Designing a minibinder for an actinomycete DNA alkylation repair protein

How does a small protein grip a surface made largely of charged and polar side chains? The site on this DNA alkylation repair protein from Actinomycetes is mostly helical, with many carboxylates, several basic residues and a few leucines. Water already solvates the polar groups well, so a binder that covers them has to offer suitable partners in exchange.

Target sequence: MSASPLRQEFKETTVDVSVPQLRKNTAGFWKRHQGDPAAVTAVLIGLWTGAADTNVRMGIAMTLGPAAHTVPDAMEFLLGTVPEDDDWRVQEALAKGFDWLCAVRGWEKSQQVIEQWLQHQHHHVRRAAAEGPRVWTKRPYFADHPDDALELLGRLRADPSEYVRKSVGNSLSDISKTHPDLTLASLSEWSQEPEAAWVITRACRHLKDMRAEQTKRLLAAMKG

The starting binder has 86 residues and meets the target with two helices: SREELKKRLKIVEAAVHAVRKEMRKNRKAAAAKFLVIENASGTADPETTKALYKEVTAEKDKVQAELRKVLDPLVAEQQRLERLLK

Predicted starting complex, target first:
């Protein structure tokens, strides 16, 4: 397929739509063209350079997610170029693209790629890995292995970026709703580290009611 | 050959899965101990509670580090074989 019709189709599916519609349209675009992920990647990387429209850049970030499963240039672009975008909406799209990458790869086979993104030097990449899978325990594999989700998220418990720590804390809070005791065990382990206090406090949003006495002791102990 | 590489990749994948399973087992054992410590903490002196957390964490981390020494070369080999089979 020539690059011109594919480029035009992508622009038509992304311009002037709401974010929920953008997600549906880009998922549909990928479904129609996933048979040639290298061609999709080349066209979308080319579109990025001149794309003033935020919806177009968001669509590119999301679509390159599943393309990155097999196309190294797509992965390189997601890790190098997309995180440098100043628009927070593009960083939300990066997180969604990561979620789709893990889904295409298979969630049980995604631990290595999750680990790689969680330890990336750019905080937008780390945040995308923590945020994209939310709610983590509703994803395949992690529904059955909430301890793995807690361990992966816990790697960022003292992240220097507040943007990252917010996503981690919110993700831990989600998990605490269905796994309060397991989450408390993780938070208690981390409580000896002053740098983790911010994330622990945020993670306790629901635990304050669900496990009030244990949570009160935990929060008091961190204050000294 | 390509078939030999595929056979080797399958073996390495199984080994990675086995080591990760042992790492999860170790974390789950530690989590159970943290819950016991937490449940007793309301009647225990705070320095004793802190020492128990440190002890359980240190043992968990020691075992994780030994398993990581086994895991890291297997993951590197898995990645190498995956590149060769592209």
């Amino acid at each position: 397929m020539s690059a011109s019709p594919l480029r035009q189709e992508f622009k038509e599916t992304t311009v002037d739509v709401s974010v929920p519609q953008l997600r549906k349209n880009t998922a549909g675009f990928w479904k129609r063209h996933q048979g040639d992920p290298a061609a999709v990647t080349a066209v979308l990387i080319g579109l990025w350079t001149g794309a003033a429209d935020t919806n177009v850049r968001m669509g590119i970030a999301m679509t390159l997610g599943p393309a990155a499963h097999t196309v190294p240039d797509a992965m390189e672009f997601l890790l190098g170029t997309v995180p440098e975008d100043d628009d927070w909406r593009v960083q939300e799209a990066l997180a969604k693209g990561f979620d789709w990458l893990c889904a295409v790869r298979g969630w049980e086979k995604s631990q290595q790629v999750i680990e790689q993104w969680l330890q990336h030097q750019h905080h937008h990449v780390r945040r995308a890995a923590a945020e994209g899978p939310r709610v983590w325990t509703k994803r395949p594999y992690f529904a059955d292995h909430p301890d793995d989700a807690l361990e992966l998220l816990g790697r960022l418990r003292a992240d220097p970026s507040e943007y990252v720590r917010k996503s981690v804390g919110n993700s831990l809070s989600d998990i605490s709703k269905t796994h309060p005791d397991l989450t408390l065990a993780s938070l208690s382990e981390w409580s000896q580290e002053p740098e983790a206090a911010w994330v622990i406090t945020r993670a306790c949003r629901h635990l304050k009611d669900m496990r009030a006495e244990q949570t009160k002791r935990l929060l008091a102990a961190m204050k000294g | 050959s390509r078939e030999e590489l595929k056979k080797r990749l399958k073996i390495v994948e199984a080994a990675v899965h086995a080591v990760r399973k042992e790492m999860r087992k170790n974390r789950k054992a530690a989590a159970a101990k943290f819950l016991v410590i937490e449940n007793a903490s309301g009647t225990a002196d705070p320095e004793t509670t802190k020492a128990l957390y440190k002890e359980v964490t240190a043992e968990k981390d020691k075992v994780q580090a030994e398993l990581r020494k086994v895991l890291d070369p297997l993951v590197a080999e898995q990645q190498r074989l995956e590149r060769l089979l592209k």

All structures and all effects on binding described here come from computation, not experiment. Each round mutates the baseline, the best binder so far, and is compared with it. Target residues are identified as such, and all other residues belong to the binder.

1. R27H replaces an arginine on helix 1 that forms salt bridges with target D147 and D148 and rests against target E151. The mutation is predicted to be severely damaging. No reliable bound arrangement emerges, so the histidine's contacts are unknown. Shorter and mostly neutral, histidine probably cannot serve this acidic cluster as arginine does.

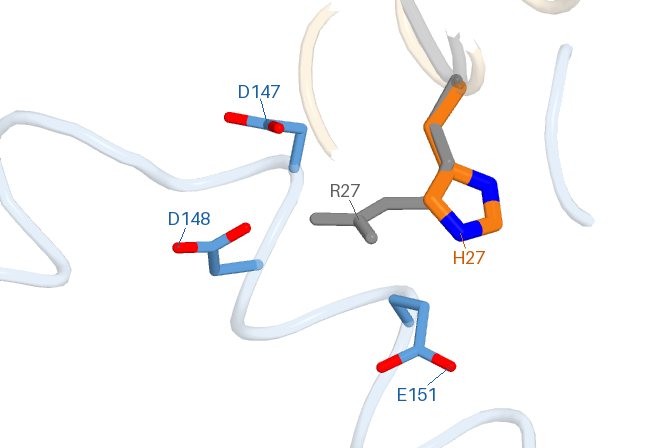
R27H laid onto the earlier design's pose near target D147, D148 and E151, with the old side chain gray, the new one orange and target residues blue. Only one of the repeated predictions is pictured each time, with dashes for its possible hydrogen bonds; the text goes by what most predictions agree on, which may be fewer bonds.

2. N39D+K86R changes a helix 1 asparagine that grazes target Q214 and the terminal lysine, which grazes target P72. The variant is expected to be a stronger binder and becomes the baseline. D39 now makes light contact with target R217, and R86 with target T70. Attraction between D39 and the target arginine may help, but such slight contacts explain little, and neither mutation can be credited alone.

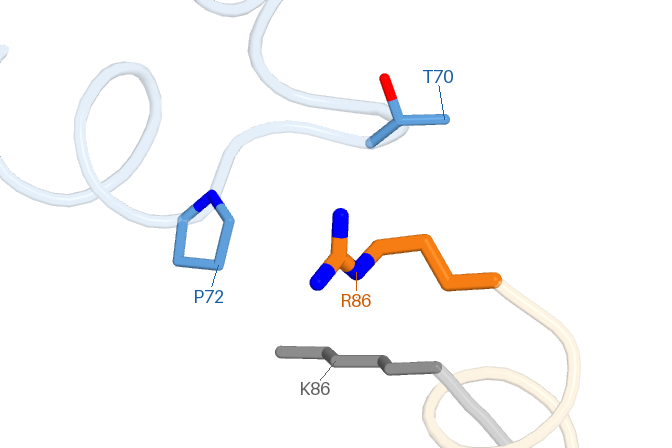
K86R beside target T70 and P72.

3. Q78E puts a negative charge on helix 2, where the glutamine has no lasting contact with the target. This is predicted to be highly advantageous, and it is carried forward. E78 itself only brushes target K109, but E13 now lies against that lysine and E82 forms a salt bridge with it. R86 also gains a hydrogen bond to the backbone of target H69. The added carboxylate plausibly completes an acidic pocket for the lysine, drawing on both helices.

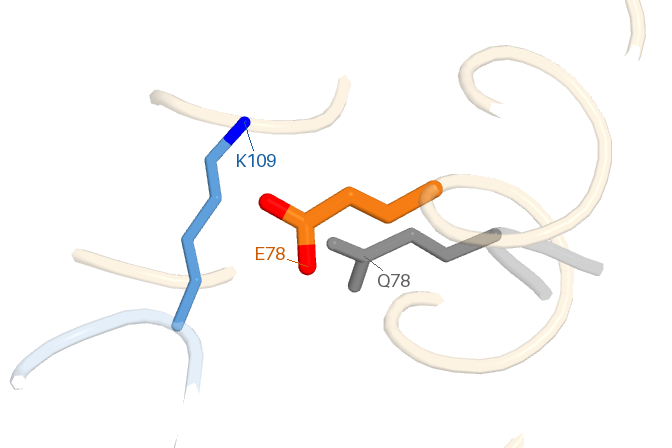
Q78E near target K109.

4. A31Q+K50A alters an alanine on helix 1 that lightly touches target L182 and A185, and a lysine on helix 2 at the edge of target Q192. A much weaker binder is expected. Q31 gains a hydrogen bond to target S186, and polar contacts appear elsewhere, but L35 leaves target L184 while E13 and E82 lose contacts with target K109. The larger residue at 31 may shift the helix, although a cost from K50A cannot be excluded.

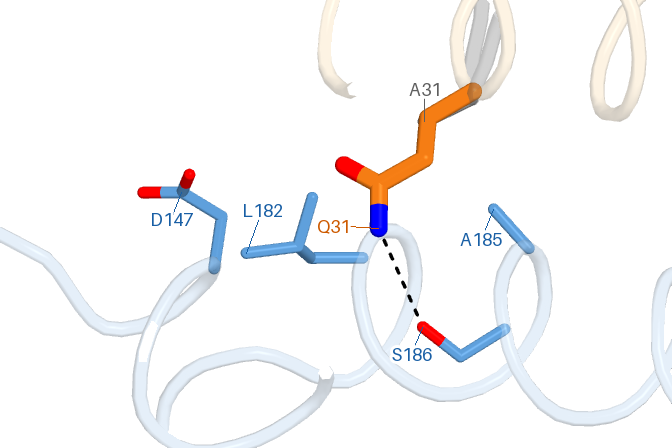
A31Q among target D147, L182, A185 and S186.

5. T49A+Y53A trims two helix 2 residues: T49 has no persistent target partner, while Y53 lies against target S188 and Q192. The pair is predicted to be tolerated, with no clear change, and the baseline stays. A53 still touches target Q192, F34 takes up contact with target S188, and L35 loses target D181 and L184. The tyrosine ring seems dispensable, perhaps because its neighbors compensate.

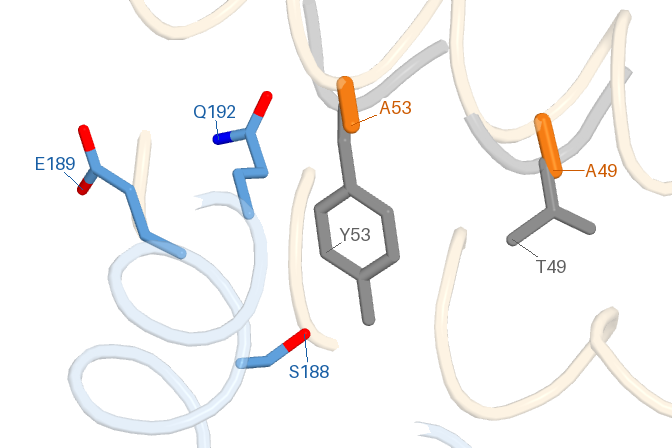
T49A+Y53A with target S188, E189 and Q192.

6. E78F exchanges the glutamate that brushes target K109 for an aromatic ring. The predicted effect is strongly damaging. F78 finds no stable partner, and target K109 loses both its packing with E13 and its salt bridge with E82. These are contacts that arrived in round 3, which supports the idea that negative charge at 78 helps hold the lysine in place.

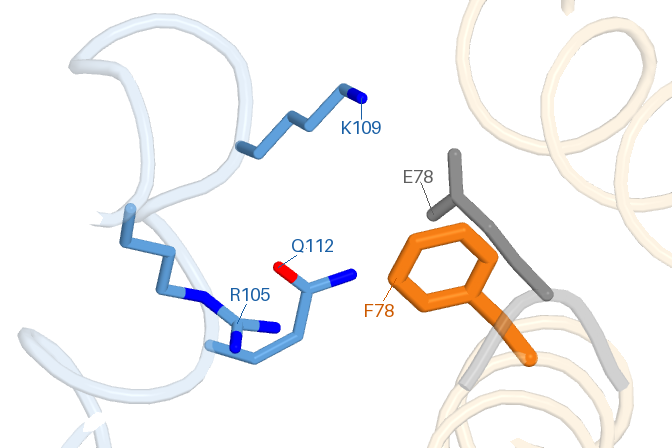
E78F with target R105, K109 and Q112.

7. G42E+R68A changes a loop glycine that grazes target R217 and a helix 2 arginine that pairs with target E115 while sitting near the like charge of target R155. This variant is expected to be a weaker binder. E42 forms a salt bridge with target R217 but also approaches the negative target E213, and A68 makes no steady contact. Loss of the R68 salt bridge, repulsion at E42 or reduced loop flexibility could each contribute.

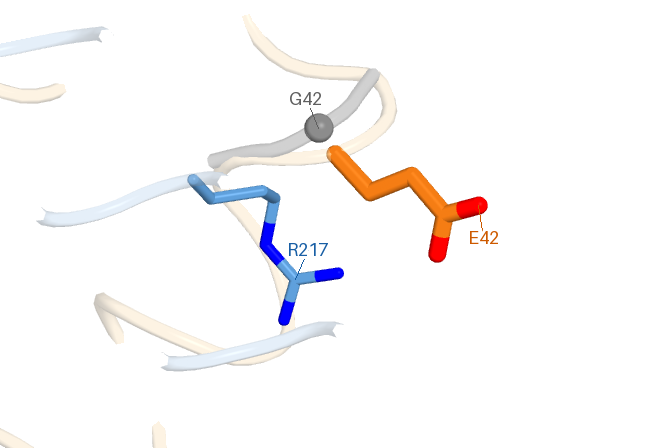
G42E beside target R217.

8. R27Y+Y53M replaces the arginine paired with target D147 and D148, along with the tyrosine against target S188 and Q192. Together the mutations are predicted to be very damaging. Y27 lies against target D147 and E151 and hydrogen bonds to target S186, but the salt bridges are gone, while M53 keeps contact with target S188. Since position 53 accepts alanine in round 5, the lost charge at 27 is the likelier cause.

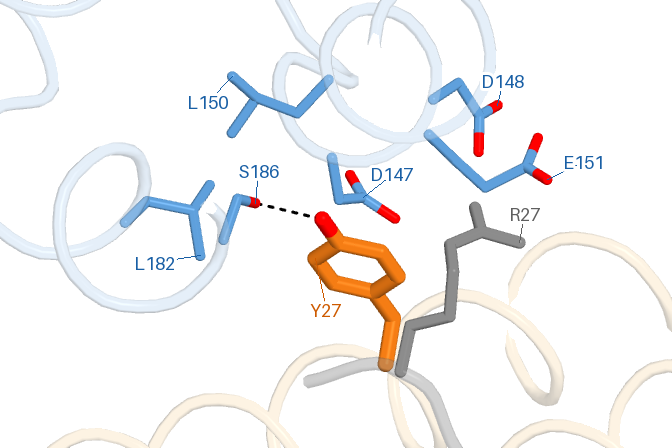
R27Y surrounded by target D147, D148, L150, E151, L182 and S186.

9. K62A shortens a helix 2 lysine that has no regular contact with the target. Predicted binding is essentially unchanged, and the mutation is not kept. The alanine makes no steady contact either, as suits a position outside the interface.

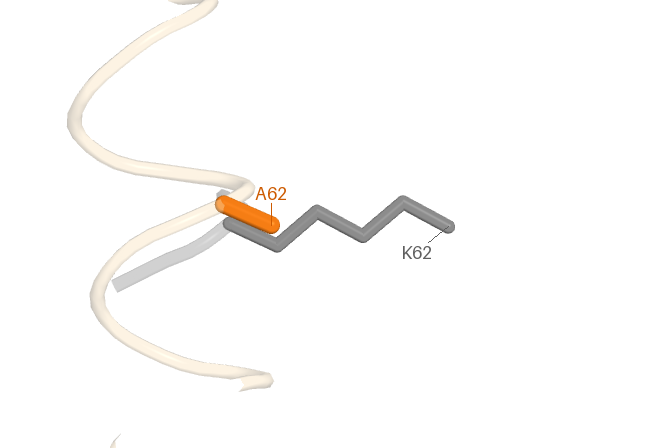
K62A, with no target residue close enough to draw.

10. R86M replaces the terminal arginine, which hydrogen bonds to the backbone of target H69, touches target T70 and sits near the positive target R105. Methionine is predicted to be tolerated, without enough difference to change the baseline. M86 still rests on target T70, and E78 now forms a salt bridge with target K109. That bridge and relief of repulsion may offset the lost hydrogen bond.

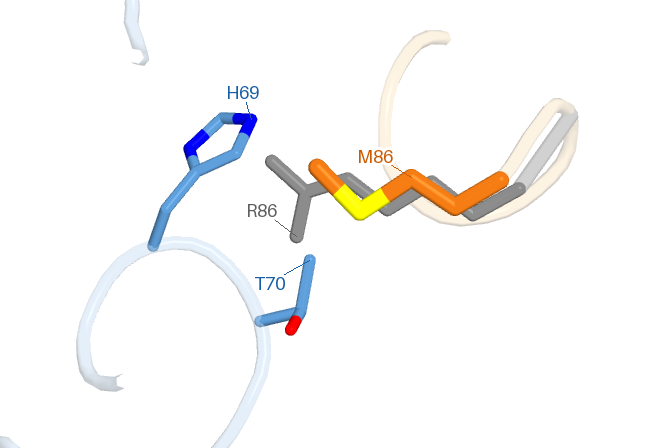
R86M next to target H69 and T70.

11. R20L+K50G removes a helix 1 arginine that packs against and hydrogen bonds to target Q111, and the lysine that skims target Q192. The result is expected to be a far weaker binder. L20 only just reaches target Q111, G50 remains marginal, and E13, L35 and R86 each lose a contact. Leucine cannot replace the hydrogen bond and glycine tends to destabilize helices, so either mutation could be responsible.

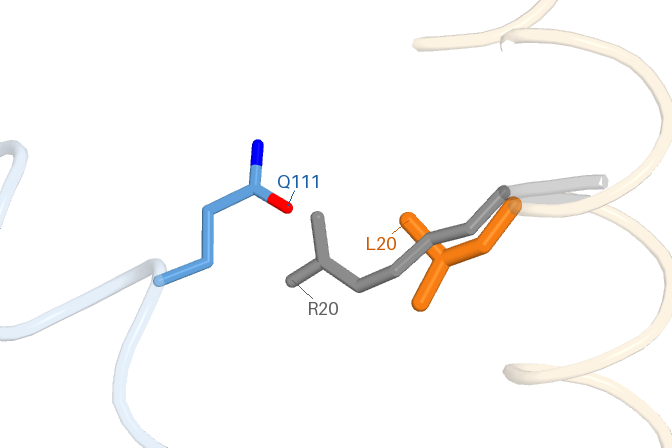
R20L beside target Q111.

12. R68D reverses the charge of the arginine that bridges to target E115 near target R155. It is predicted to be heavily damaging. D68 has no stable partner, and the losses extend to the contacts of E13 and E82 with target K109 and of R86 with target H69. Aspartate is probably too short to exploit target R155 and may be repelled by target E115. As in round 7, the arginine appears useful despite its positive neighbor.

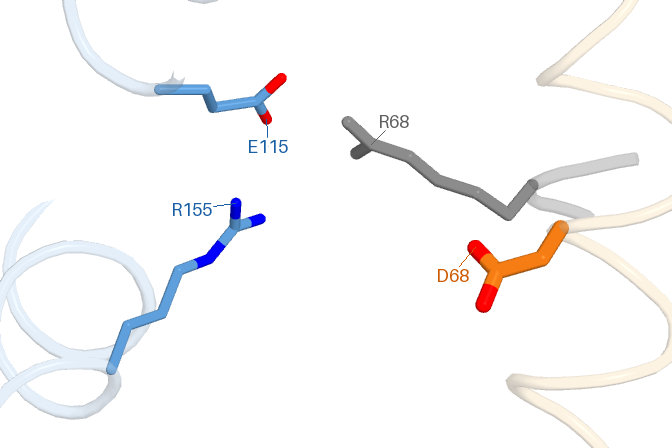
R68D with target E115 and R155.

13. E13Q neutralizes the helix 1 glutamate that lies along target K109 and forms a salt bridge with it. A weaker binder is expected. Q13 retains only a glancing contact with the lysine, and R86 no longer packs against target T70. Because glutamine is nearly the same size as glutamate, the missing charge is the likely cause.

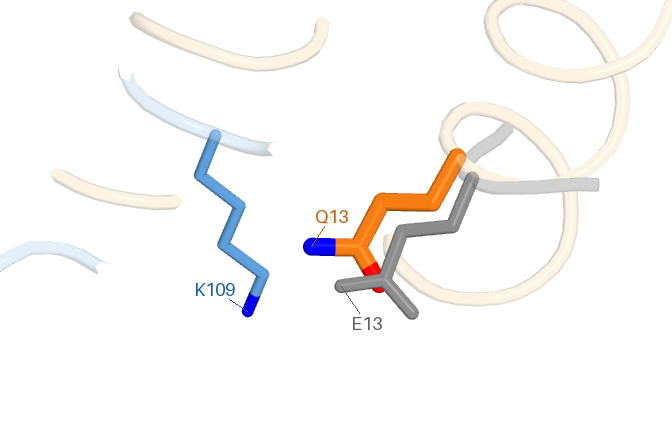
E13Q near target K109.

14. R27P+A31M changes the arginine at target D147, D148 and E151 and, a turn further on, the alanine that skims target L182 and A185. The combination is predicted to be severely damaging. The binder cannot be placed on the target with confidence, so no new contacts can be described. Proline removes the charge and probably distorts helix 1, while methionine may crowd position 31. Their effects cannot be separated.

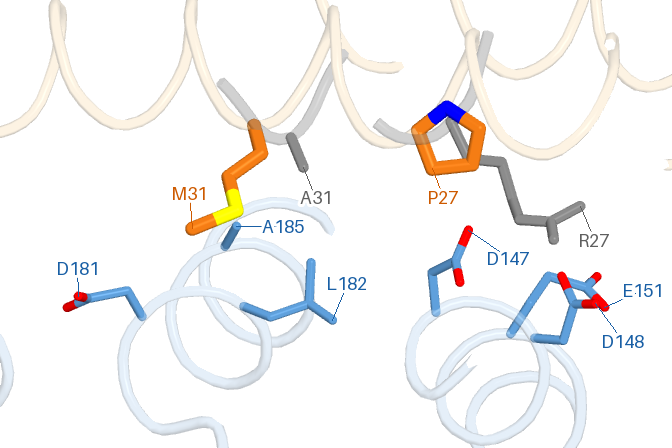
R27P+A31M with target D147, D148, E151, D181, L182 and A185.

15. E38L puts a hydrophobic side chain in place of a helix 1 glutamate that touches target Q214 and forms a salt bridge with target R217. The mutation is predicted to be advantageous and joins the baseline. L38 nestles among target S188, Q214, R217 and L218, while D39 gains a hydrogen bond to target Q214. Covering the target leucine and the aliphatic parts of its neighbors is probably worth more than a salt bridge that competes with water.

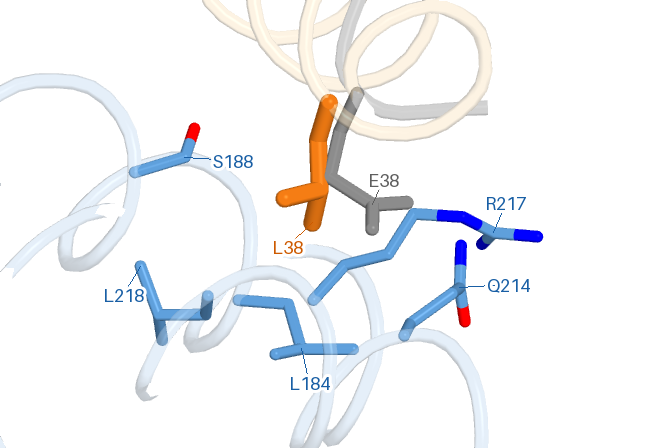
E38L among target L184, S188, Q214, R217 and L218.

16. R24G deletes a helix 1 side chain that hydrogen bonds to target Y141 and H145, lies against target D147 and forms a salt bridge with target D148. The change is predicted to be tolerated, with binding about level, so the baseline stays. G24 scarcely touches target D147, but new contacts join R27 to target D148, T57 to target E189 and E78 to target K109. These may compensate, and a residue with many contacts need not contribute much net binding energy.

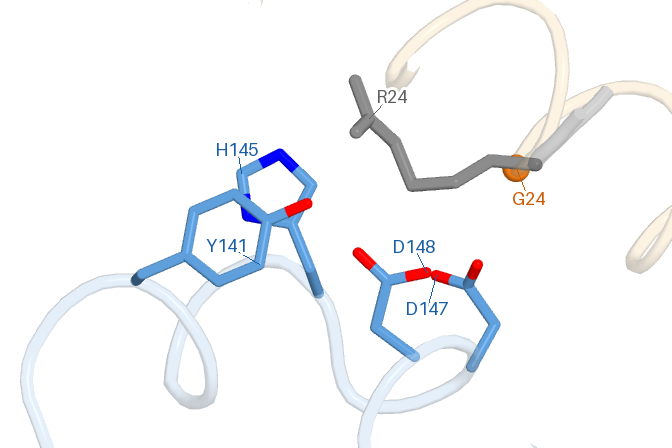
R24G with target Y141, H145, D147 and D148.

17. R24P replaces the same arginine, with its contacts to target Y141, H145, D147 and D148. This variant is expected to be a weaker binder. Like glycine, P24 only grazes target D147. Some contacts form elsewhere, but E13 loses its packing with target K109, and H17 and R20 lose hydrogen bonds to target E108 and Q111, respectively. Since round 16 suggests that the side chain is dispensable, the likely cost is proline's distortion of the helix backbone.

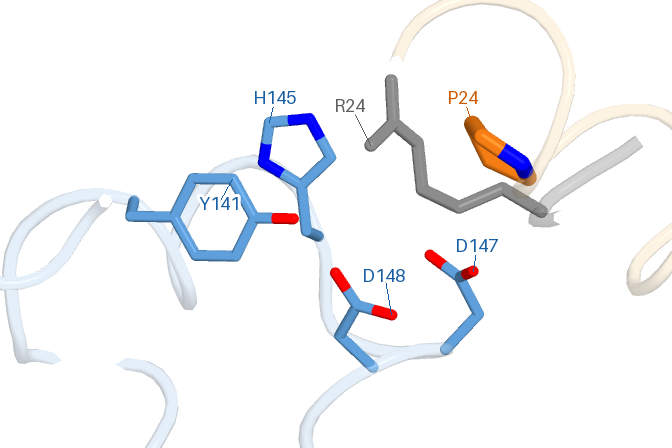
R24P with target Y141, H145, D147 and D148.

The best design is the baseline from round 15, which carries E38L+N39D+Q78E+K86R. It is expected to be a much stronger binder than the starting design, and its interface is modelled with confidence.

Final sequence: SREELKKRLKIVEAAVHAVRKEMRKNRKAAAAKFLVILDASGTADPETTKALYKEVTAEKDKVQAELRKVLDPLVAEEQRLERLLR

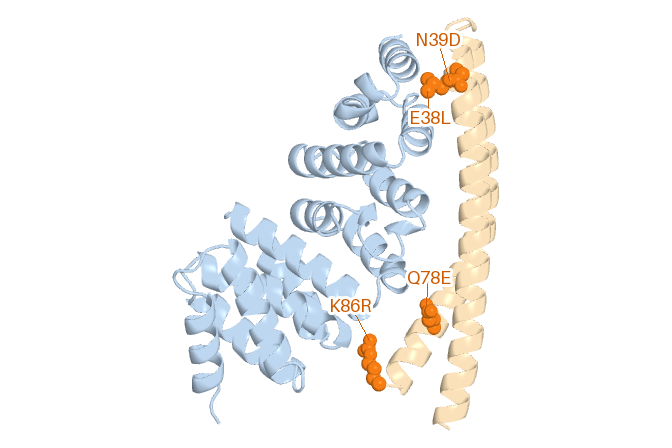
The final complex, with the target pale blue, the binder pale orange and the side chains that differ from the start as orange spheres.

The predictions favor a binder that matches this target's charges patch by patch. They favor arginine at 27 for target D147 and D148, arginine at 68 for target E115, and glutamates at 13 and 78, which gather with E82 around target K109. At 38 they prefer leucine, packed beside target L218, to a salt-bridging glutamate. Keeping R20, a small residue at 31 and K50 is prudent, although the evidence comes only from paired mutations. Positions 24, 49, 53, 62 and 86 appear more permissive. The changes to avoid, by these predictions, are removing or reversing the charges at 13, 27, 68 and 78, and placing proline within the binding stretch of helix 1.